Substitutions in a minibinder against a universal stress protein

The starting design was a helical minibinder of 83 residues, and it could not be placed with confidence anywhere on its target, a universal stress protein. All structures and binding outcomes described here were computed, and none was measured in an assay.

Target sequence: MNTLQTILVPVDFSTGSRSALEQASRLAGLNGASLHVMHVVDTAAVSSQADNRNTSFERQAAIASEGARDALVRWLAQAGAPAGCQSTIVVGVPLHEILEHVKTQNPDLVVAGITGAGESKAGAGSLAHRLARQVPGKVLLVR

Starting binder sequence: MSAEEAIKVFIETMENVEPKLDPDYAEYLRFYKEILKKNGAKAVKRNLPALQRFLEKTGKDNPPVKEVLQQFQILVEVIRKSN

Computed backbone of the complex, before any changes:
Amino acid sequence: MNTLQTILVPVDFSTGSRSALEQASRLAGLNGASLHVMHVVDTAAVSSQADNRNTSFERQAAIASEGARDALVRWLAQAGAPAGCQSTIVVGVPLHEILEHVKTQNPDLVVAGITGAGESKAGAGSLAHRLARQVPGKVLLVR
Amino acid sequence: MSAEEAIKVFIETMENVEPKLDPDYAEYLRFYKEILKKNGAKAVKRNLPALQRFLEKTGKDNPPVKEVLQQFQILVEVIRKSN
């Protein structure tokens, strides 16, 4: 069995993703693993905003990414994320971008919240189910 | 073929493929379908990068989406010639 060396945590700023980050941070500390936090700025949201503002997709994507970076910095500080953890923001489809990151970076574990923004506590979120089915490696879903 | 006709064919192709996809991907097809119905050719031009990326990535593992990607390419050519 290989030791746990790299952990990926997709976040959407929900309480579910905060729980995932907290659990992943504990696992990283216990195992000496590196932690990578990623957030995907949803292209559907960018497209809708660009249409509403009558502006280009590229311009709206830049605005949304800058806002997401500012929010992520504050959110990670409030959640107590380990100092020096790597963070990444990309524009795309959440499932596509997470799977692409897994393919290229090959993390030992993906830790995701079982519910996302706007999801009920009783059920697993649609992204969590898709990750569990489609990530080829290990996925830990956190309540 | 006019841009309007190409958009209608593209929308119909998305409608035929939508029930064959994972719900997450089907939701994106529905989203783009509604934008195209509302805004026509201007919406295609504005949303080309996002839609192309979605269709190309999804089509790798979802054969039915390749038909949507083919119709997308036709639509892009029709719109380009309409300028």
């Amino acid at each position: 069995m290989n030791t746990l060396q790299t952990i990926l945590v997709p976040v959407d700023f929900s309480t579910g993703s905060r729980s995932a980050l907290e659990q992943a941070s504990r696992l990283a500390g216990l195992n000496g693993a590196s932690l990578h936090v990623m957030h995907v700025v949803d292209t559907a949201a960018v497209s809708s905003q660009a249409d509403n503002r009558n502006t280009s997709f590229e311009r709206q994507a830049a605005i949304a990414s800058e806002g997401a970076r500012d929010a992520l910095v504050r959110w990670l500080a409030q959640a107590g994320a380990p100092a020096g953890c790597q963070s990444t923001i990309v524009v795309g489809v959440p499932l596509h971008e997470i799977l692409e990151h897994v393919k290229t970076q090959n993390p030992d574990l993906v830790v995701a919240g079982i519910t996302g923004a706007g999801e009920s506590k009783a059920g697993a979120g649609s992204l969590a189910h898709r990750l569990a089915r489609q990530v080829p490696g290990k996925v830990l879903l956190v309540r | 073929m006019s841009a309007e006709e190409a958009i209608k064919v593209f929308i119909e192709t998305m409608e035929n493929v939508e029930p064959k996809l994972d719900p997450d991907y089907a939701e994106y097809l529905r989203f783009y379908k509604e934008i195209l119905k509302k805004n026509g050719a201007k919406a295609v031009k504005r949303n080309l990068p996002a839609l192309q990326r979605f269709l190309e990535k999804t089509g790798k593992d979802n054969p039915p989406v390749k038909e949507v990607l083919q119709q997308f390419q036709i639509l892009v050519e029709v719109i380009r010639k309409s300028n």

Each mutant was made from the template, meaning the best design up to that point. All substitutions were in the binder.

For Y32K, the predicted effect on binding was unfavorable. The substitution exchanged an aromatic ring in the binder's second helix for a flexible, positively charged chain. Neither design had a reliable position on the target, so contacts could not explain the difference. The starting design remained the template.

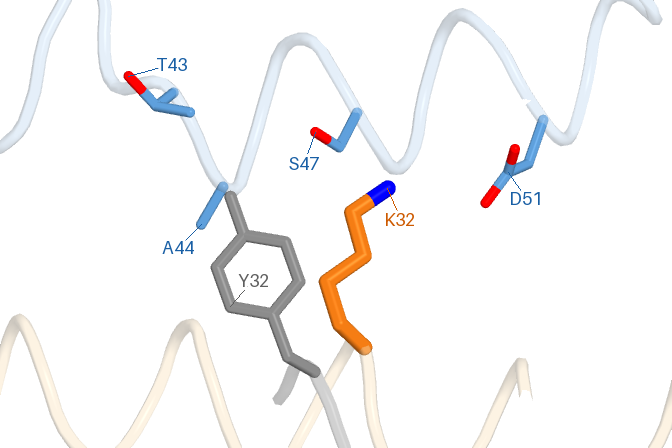
Y32K is shown with the old side chain in gray, the new one in orange, and target residues T43, A44, S47 and D51 in blue. Dashes in these pictures mark polar contacts in a single prediction; only those that persist from model to model count as bonds in the text.

Following K45L, the complex was predicted to be more stable. The new leucine, in the third helix, made no consistent contact with the target. Its benefit may have been indirect, since leucine favors helices and can improve packing within a small protein. This mutant became the template.

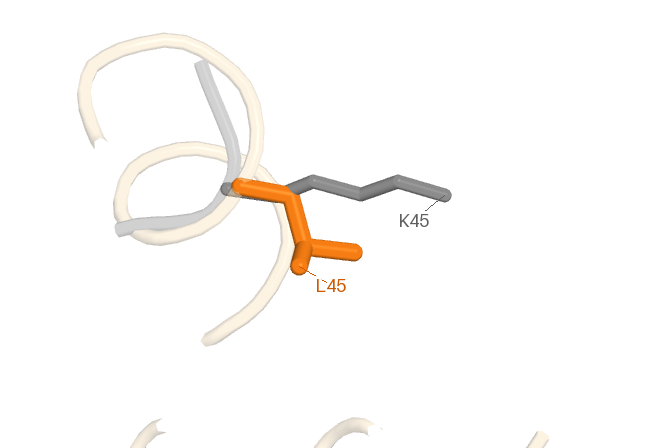
K45L is shown with no target residue near enough to be drawn.

The binder with I35N was a weaker predicted hit than the template. Its isoleucine, in the second helix, had only grazed target D51, yet with a polar asparagine there the binder's placement became uncertain. The hydrophobic side chain may have helped to organize the binding face.

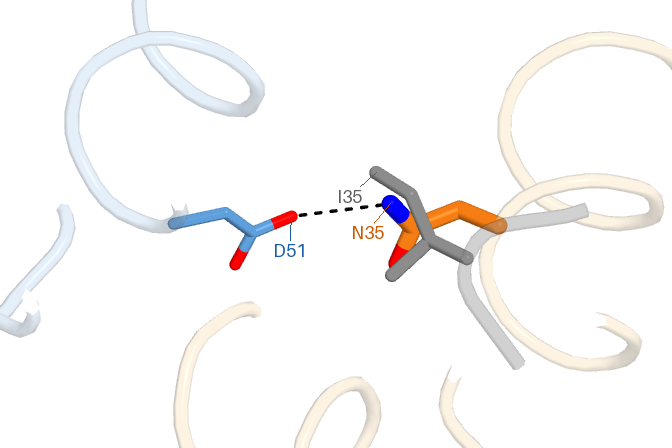
I35N is shown beside target D51.

The E27K mutant was predicted to be a far stronger binder than the template. Neither side chain at this second-helix position held a steady contact with the target. Elsewhere, binder D22, Y28 and Y32 gained packing against target R130, T43 and S47, respectively, while binder A50 lost its contact with target T43. Reversing the charge plausibly suited a target surface bearing several acidic residues. E27K was carried forward with K45L.

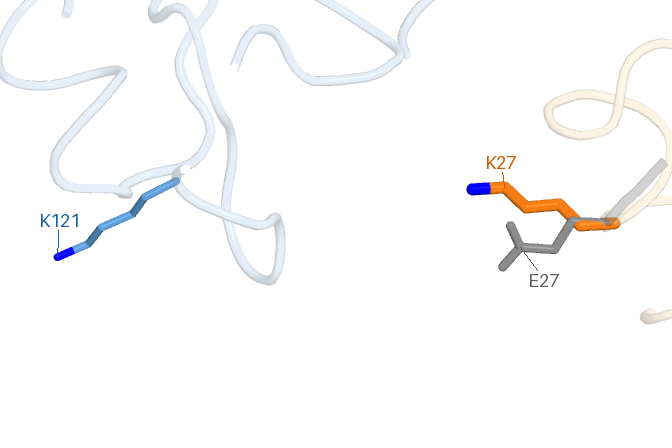
E27K is shown with target K121.

The N39S mutant, built from this new template, was predicted to bind about equally well. Asparagine and serine each formed a hydrogen bond from the second helix to target D51, so the smaller polar group apparently did the same job. The template kept N39.

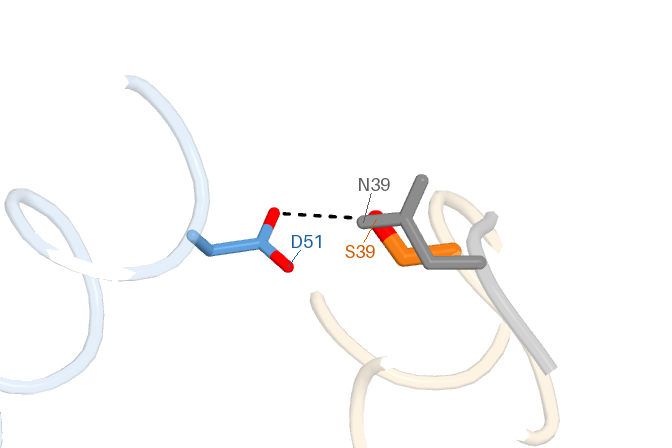
N39S is shown next to target D51.

For Y28M, the computed verdict on binding was strongly unfavorable. The tyrosine, in the second helix, had hydrogen-bonded to target D42 and rested against target D42, T43, A44 and V93. With methionine, no dependable binding arrangement emerged. Methionine has neither a flat ring nor a hydroxyl, and either loss could have mattered.

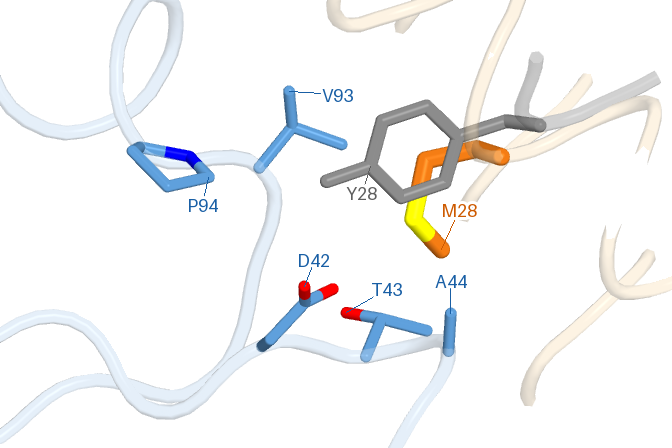
Y28M is shown among target D42, T43, A44, V93 and P94.

Following R46N/N47Q, the modelled complex was far less stable. In the third helix, binder R46 had formed a salt bridge with target D51, hydrogen bonds to target N54 and the T55 backbone, and packing against target A50, D51 and N54. Binder N47 had hydrogen-bonded to target S47. The double mutant could not be placed reliably, and this result alone did not separate the two substitutions.

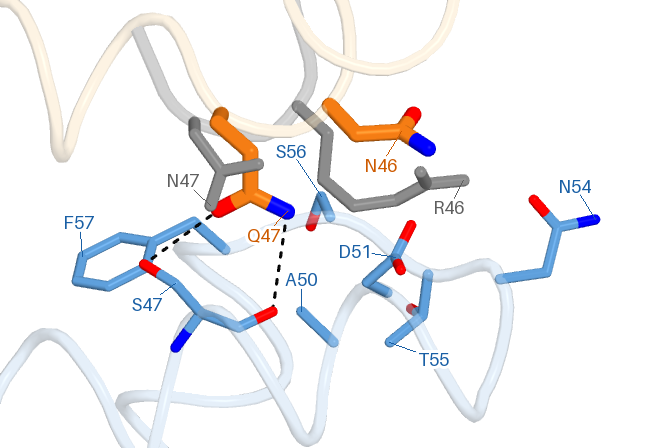
R46N/N47Q is shown with target S47, A50, D51, N54, T55, S56 and F57.

The binder with R46N alone was a weaker predicted hit than the template. The arginine's contacts gave way to a hydrogen bond between the asparagine's backbone and that of target F57. Losing the charge pair with target D51 probably contributed. The decline was smaller than in the double mutant, suggesting that N47Q had added a cost of its own.

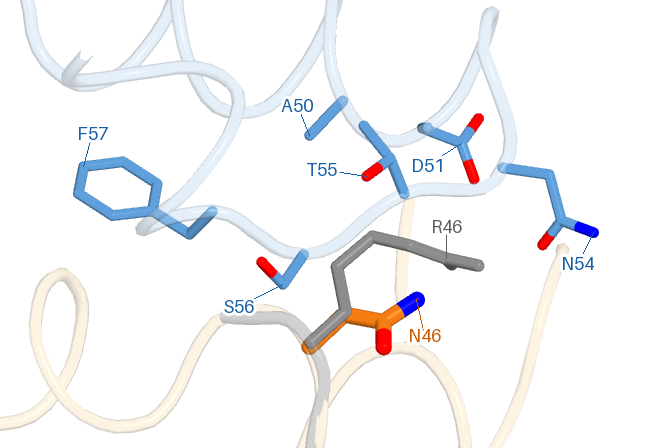
R46N is shown beside target A50, D51, N54, T55, S56 and F57.

The D24S mutant was about the same as the template in predicted binding. The aspartate, early in the second helix, had made a hydrogen bond to target S126 and a salt bridge with target R130, whereas serine merely lay against R130. Those polar bonds seemed to add little, as can happen where water competes for the same groups. D24 was retained.

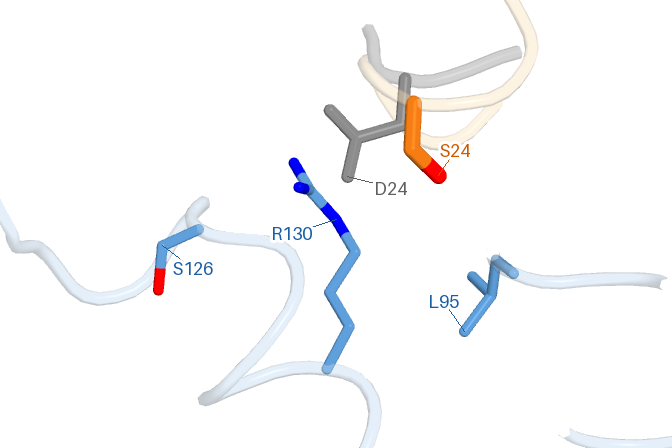
D24S is shown with target L95, S126 and R130.

The F31V/R46N mutant was built from the same template and was predicted to be the stronger binder. In the second helix, F31 had lain against target A44, S47 and S48, while the smaller valine reached only A44. Binder N46 lost the arginine's bonds and just brushed target T55, F57 and E58. Meanwhile, binder K27 and K38 gained salt bridges with target D42 and D51, respectively, binder I35 settled against target S47, and binder Y28 lost its packing with target T43.

Since R46N alone had been unfavorable, F31V appeared to supply the gain, at least alongside N46. Removing the bulky ring may have let the second helix seat differently. Both substitutions entered the template.

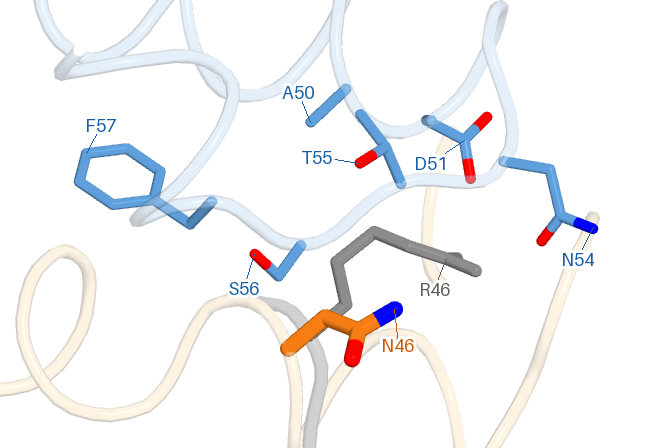
The R46N substitution of F31V/R46N is shown with target A50, D51, N54, T55, S56 and F57.

For Y28M on the updated template, the binding prediction was strongly unfavorable. Methionine lay against target T43, A44 and V93 but lost the hydrogen bond to target D42. Binder D24 and Y25 gained contacts around target V93 and L95, while binder N47, A50 and R53 lost theirs with target S47, T43 and E97, respectively. The tyrosine therefore seemed to help set an orientation in which both helices could engage.

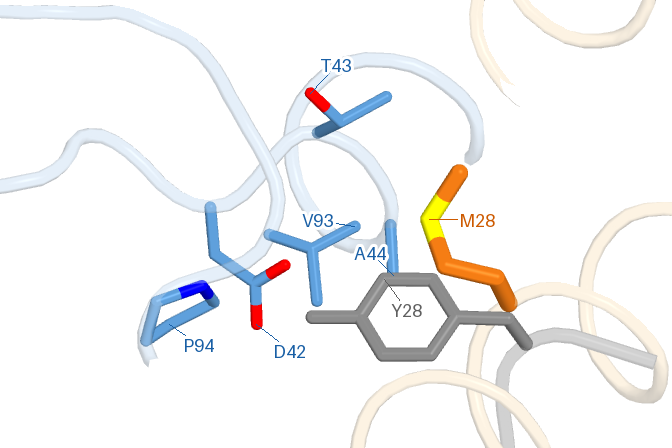
Y28M on the updated template is shown with target D42, T43, A44, V93 and P94.

Following N47Q, the complex was predicted to be much less stable. The hydrogen bond to target S47 disappeared, and glutamine only skimmed target S47, A50, D51 and F57. Binder K42, R53 and T58 also lost their bonds to target N54, E97 and H96, respectively. Glutamine carries the same amide one methylene farther out, and that extra length apparently disturbed the fit along the third helix.

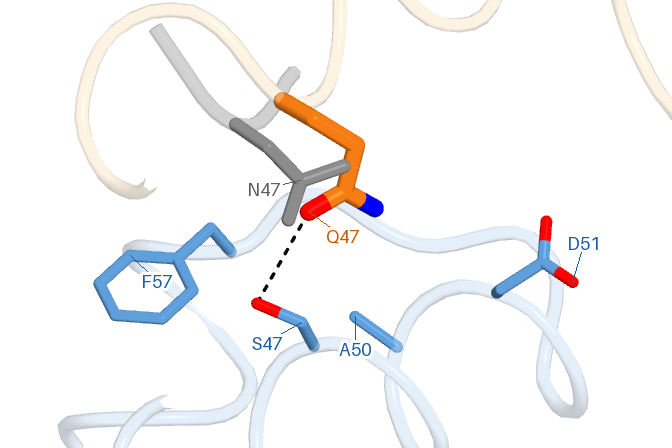
N47Q is shown among target S47, A50, D51 and F57.

The binder with I35N, made this time from the updated template, was a far weaker predicted hit. Isoleucine had packed against target S47 and D51, whereas asparagine kept only the D51 contact and added a hydrogen bond to it. Binder N46 and N47 gained contacts too, but binder Y32 lost its hydrogen bond and packing with target S47, and binder K38 lost its salt bridge to target D51. The new polar bonds seemed a poor exchange for the arrangement that isoleucine had supported.

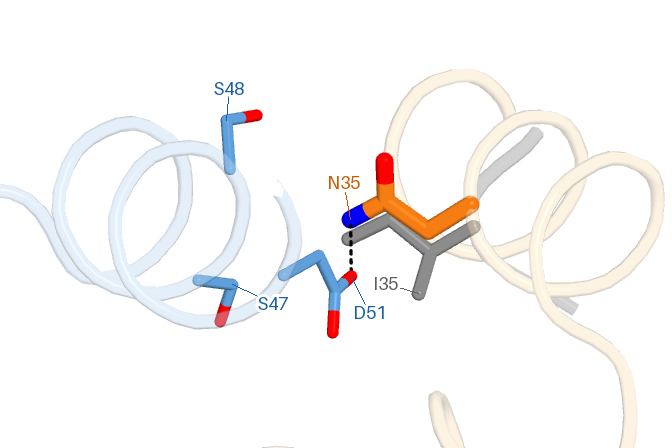
I35N is shown with target S47, S48 and D51.

The N47D mutant was expected to bind far more weakly than the template. Asparagine had hydrogen-bonded to target S47, and with aspartate the binder had no well-defined placement. The two side chains are nearly the same size, so the likely problems were the loss of a hydrogen-bond donor and a new negative charge near target D51.

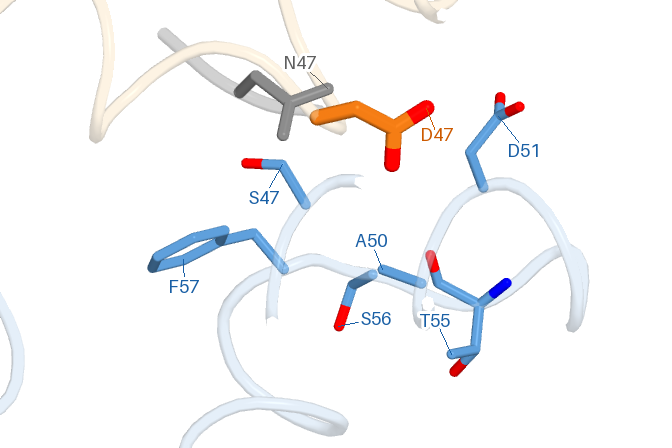
N47D is laid onto the template's pose, with target S47, A50, D51, T55, S56 and F57.

The K42R mutant was built from the template and was by far the weaker binder in the prediction. The lysine, in the third helix, had hydrogen-bonded to target N54, which arginine hardly contacted. Charge was conserved, so the broader end of arginine may have fitted poorly, although this local change did not fully explain so large a loss.

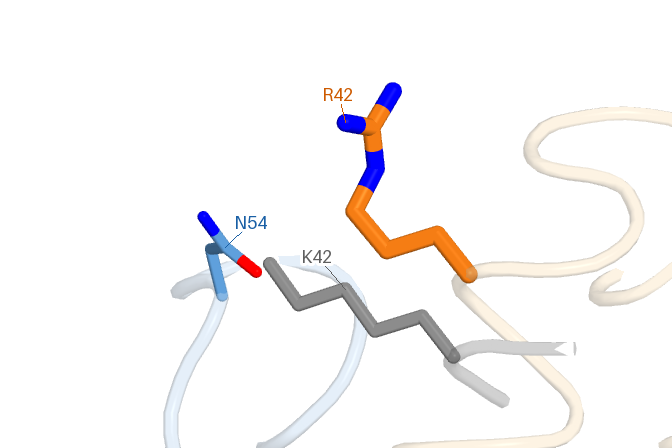
K42R is shown beside target N54.

For Y25M, the computed binding verdict was unfavorable. The tyrosine, in the second helix, had leaned on target H96. Methionine lay against target V93 and L95 instead, and binder A50 lost its packing with target T43. The new hydrophobic contacts apparently did not make up for the ring's contact with histidine.

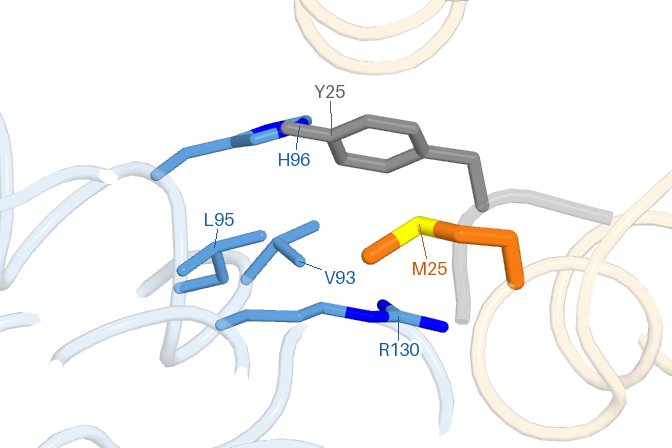
Y25M is shown with target V93, L95, H96 and R130.

Following K38E/R53L, the modelled complex was far less stable. Binder K38 in the second helix and R53 in the third had formed salt bridges with target D51 and E97, respectively. With the first charge reversed and the second removed, the binder could no longer be positioned with confidence. Lost charge complementarity was a likely cause, but neither substitution was tested alone.

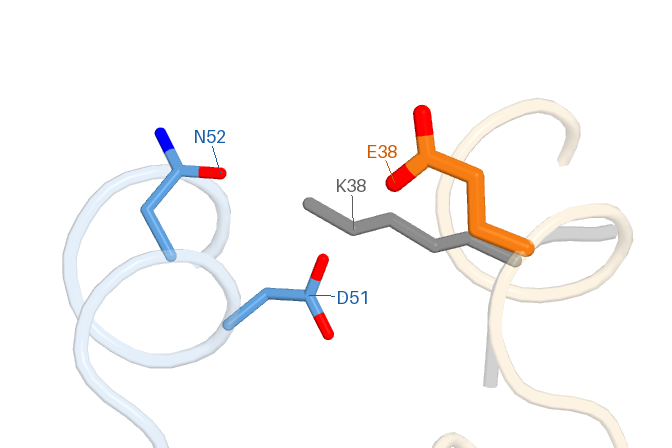
The K38E substitution of K38E/R53L is shown with target D51 and N52.

The binder with F54V was a much weaker predicted hit than the template. The phenylalanine, in the third helix, had made only glancing contact with target V93 and H96, while valine packed against target T43 and V93. Binder K57 gained a backbone hydrogen bond to target H96, but binder T58 lost its hydrogen bond to that histidine and binder A50 lost contact with target T43. The large ring may have served mainly to hold the helix in position.

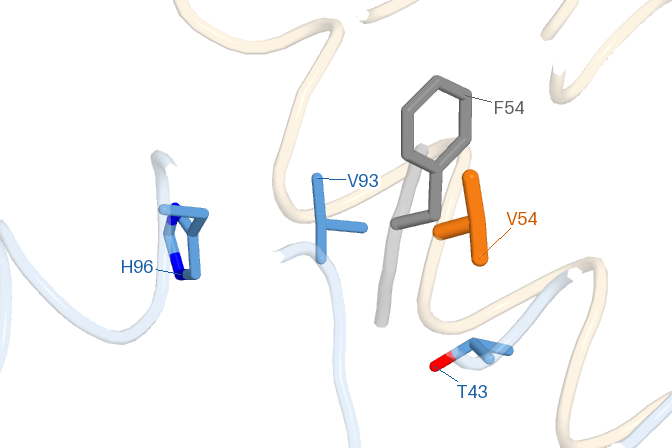
F54V is shown among target T43, V93 and H96.

The Y25T mutant was predicted to be a far weaker binder than the template. Threonine lost the packing against target H96 and found no lasting contact in its place. Binder D22, K42 and A50 also lost contacts with target R130, N54 and T43, respectively. Together with the milder loss from methionine, this suggested that the position needed reach and preferred a ring.

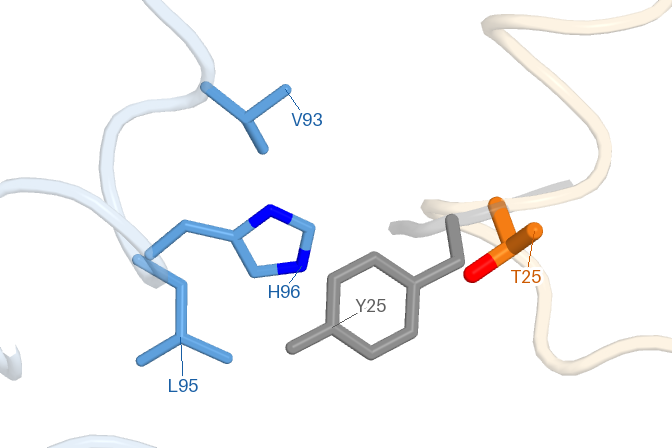
Y25T is shown with target V93, L95 and H96.

The best design overall was E27K/F31V/K45L/R46N. It was predicted to bind far better than the starting design, and its interface was modelled with confidence.

Final binder sequence: MSAEEAIKVFIETMENVEPKLDPDYAKYLRVYKEILKKNGAKAVLNNLPALQRFLEKTGKDNPPVKEVLQQFQILVEVIRKSN

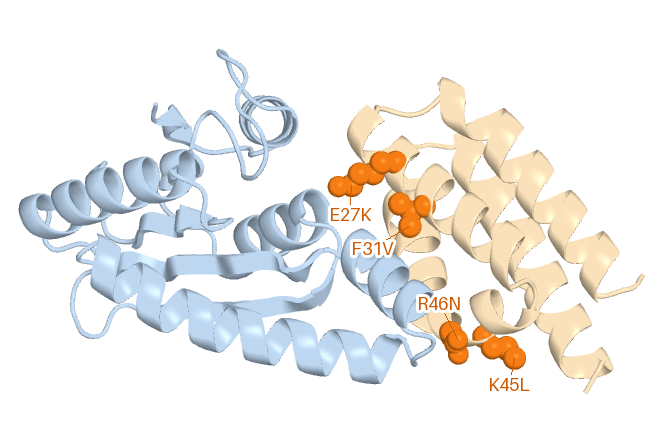
The whole final complex is shown with the target in pale blue, the binder in pale orange, and the side chains of E27K/F31V/K45L/R46N as orange spheres.

The predictions favored a binder that engaged this target through its second and third helices. On the second helix, they favored tyrosine at 28 to bond with target D42 and cover target A44 and V93, tyrosine at 25 against target H96, and hydrophobic isoleucine at 35 against target S47 and D51. Binder Y32 added packing and a hydrogen bond at target S47. On the third helix, they favored the short, neutral amide of N47 for target S47, lysine at 42 for target N54, and a large ring at 54 despite its light contact.

Positive charge opposite the target's acids also featured in the favored interface, with binder K27, K38 and R53 paired to target D42, D51 and E97, respectively. Leucine was preferred at binder position 45, probably for an indirect reason, and a compact valine at 31 in combination with N46. Serine was tolerated at binder positions 24 and 39.

The predictions argued against removing the binder's rings at 25, 28, 32 or 54, putting a polar residue at 35, lengthening or acidifying 47, or giving up the positive charges at 38 and 53 together. Even the conservative substitutions K42R and N47Q carried large predicted costs, suggesting that this surface was as sensitive to side-chain length and shape as to chemical class.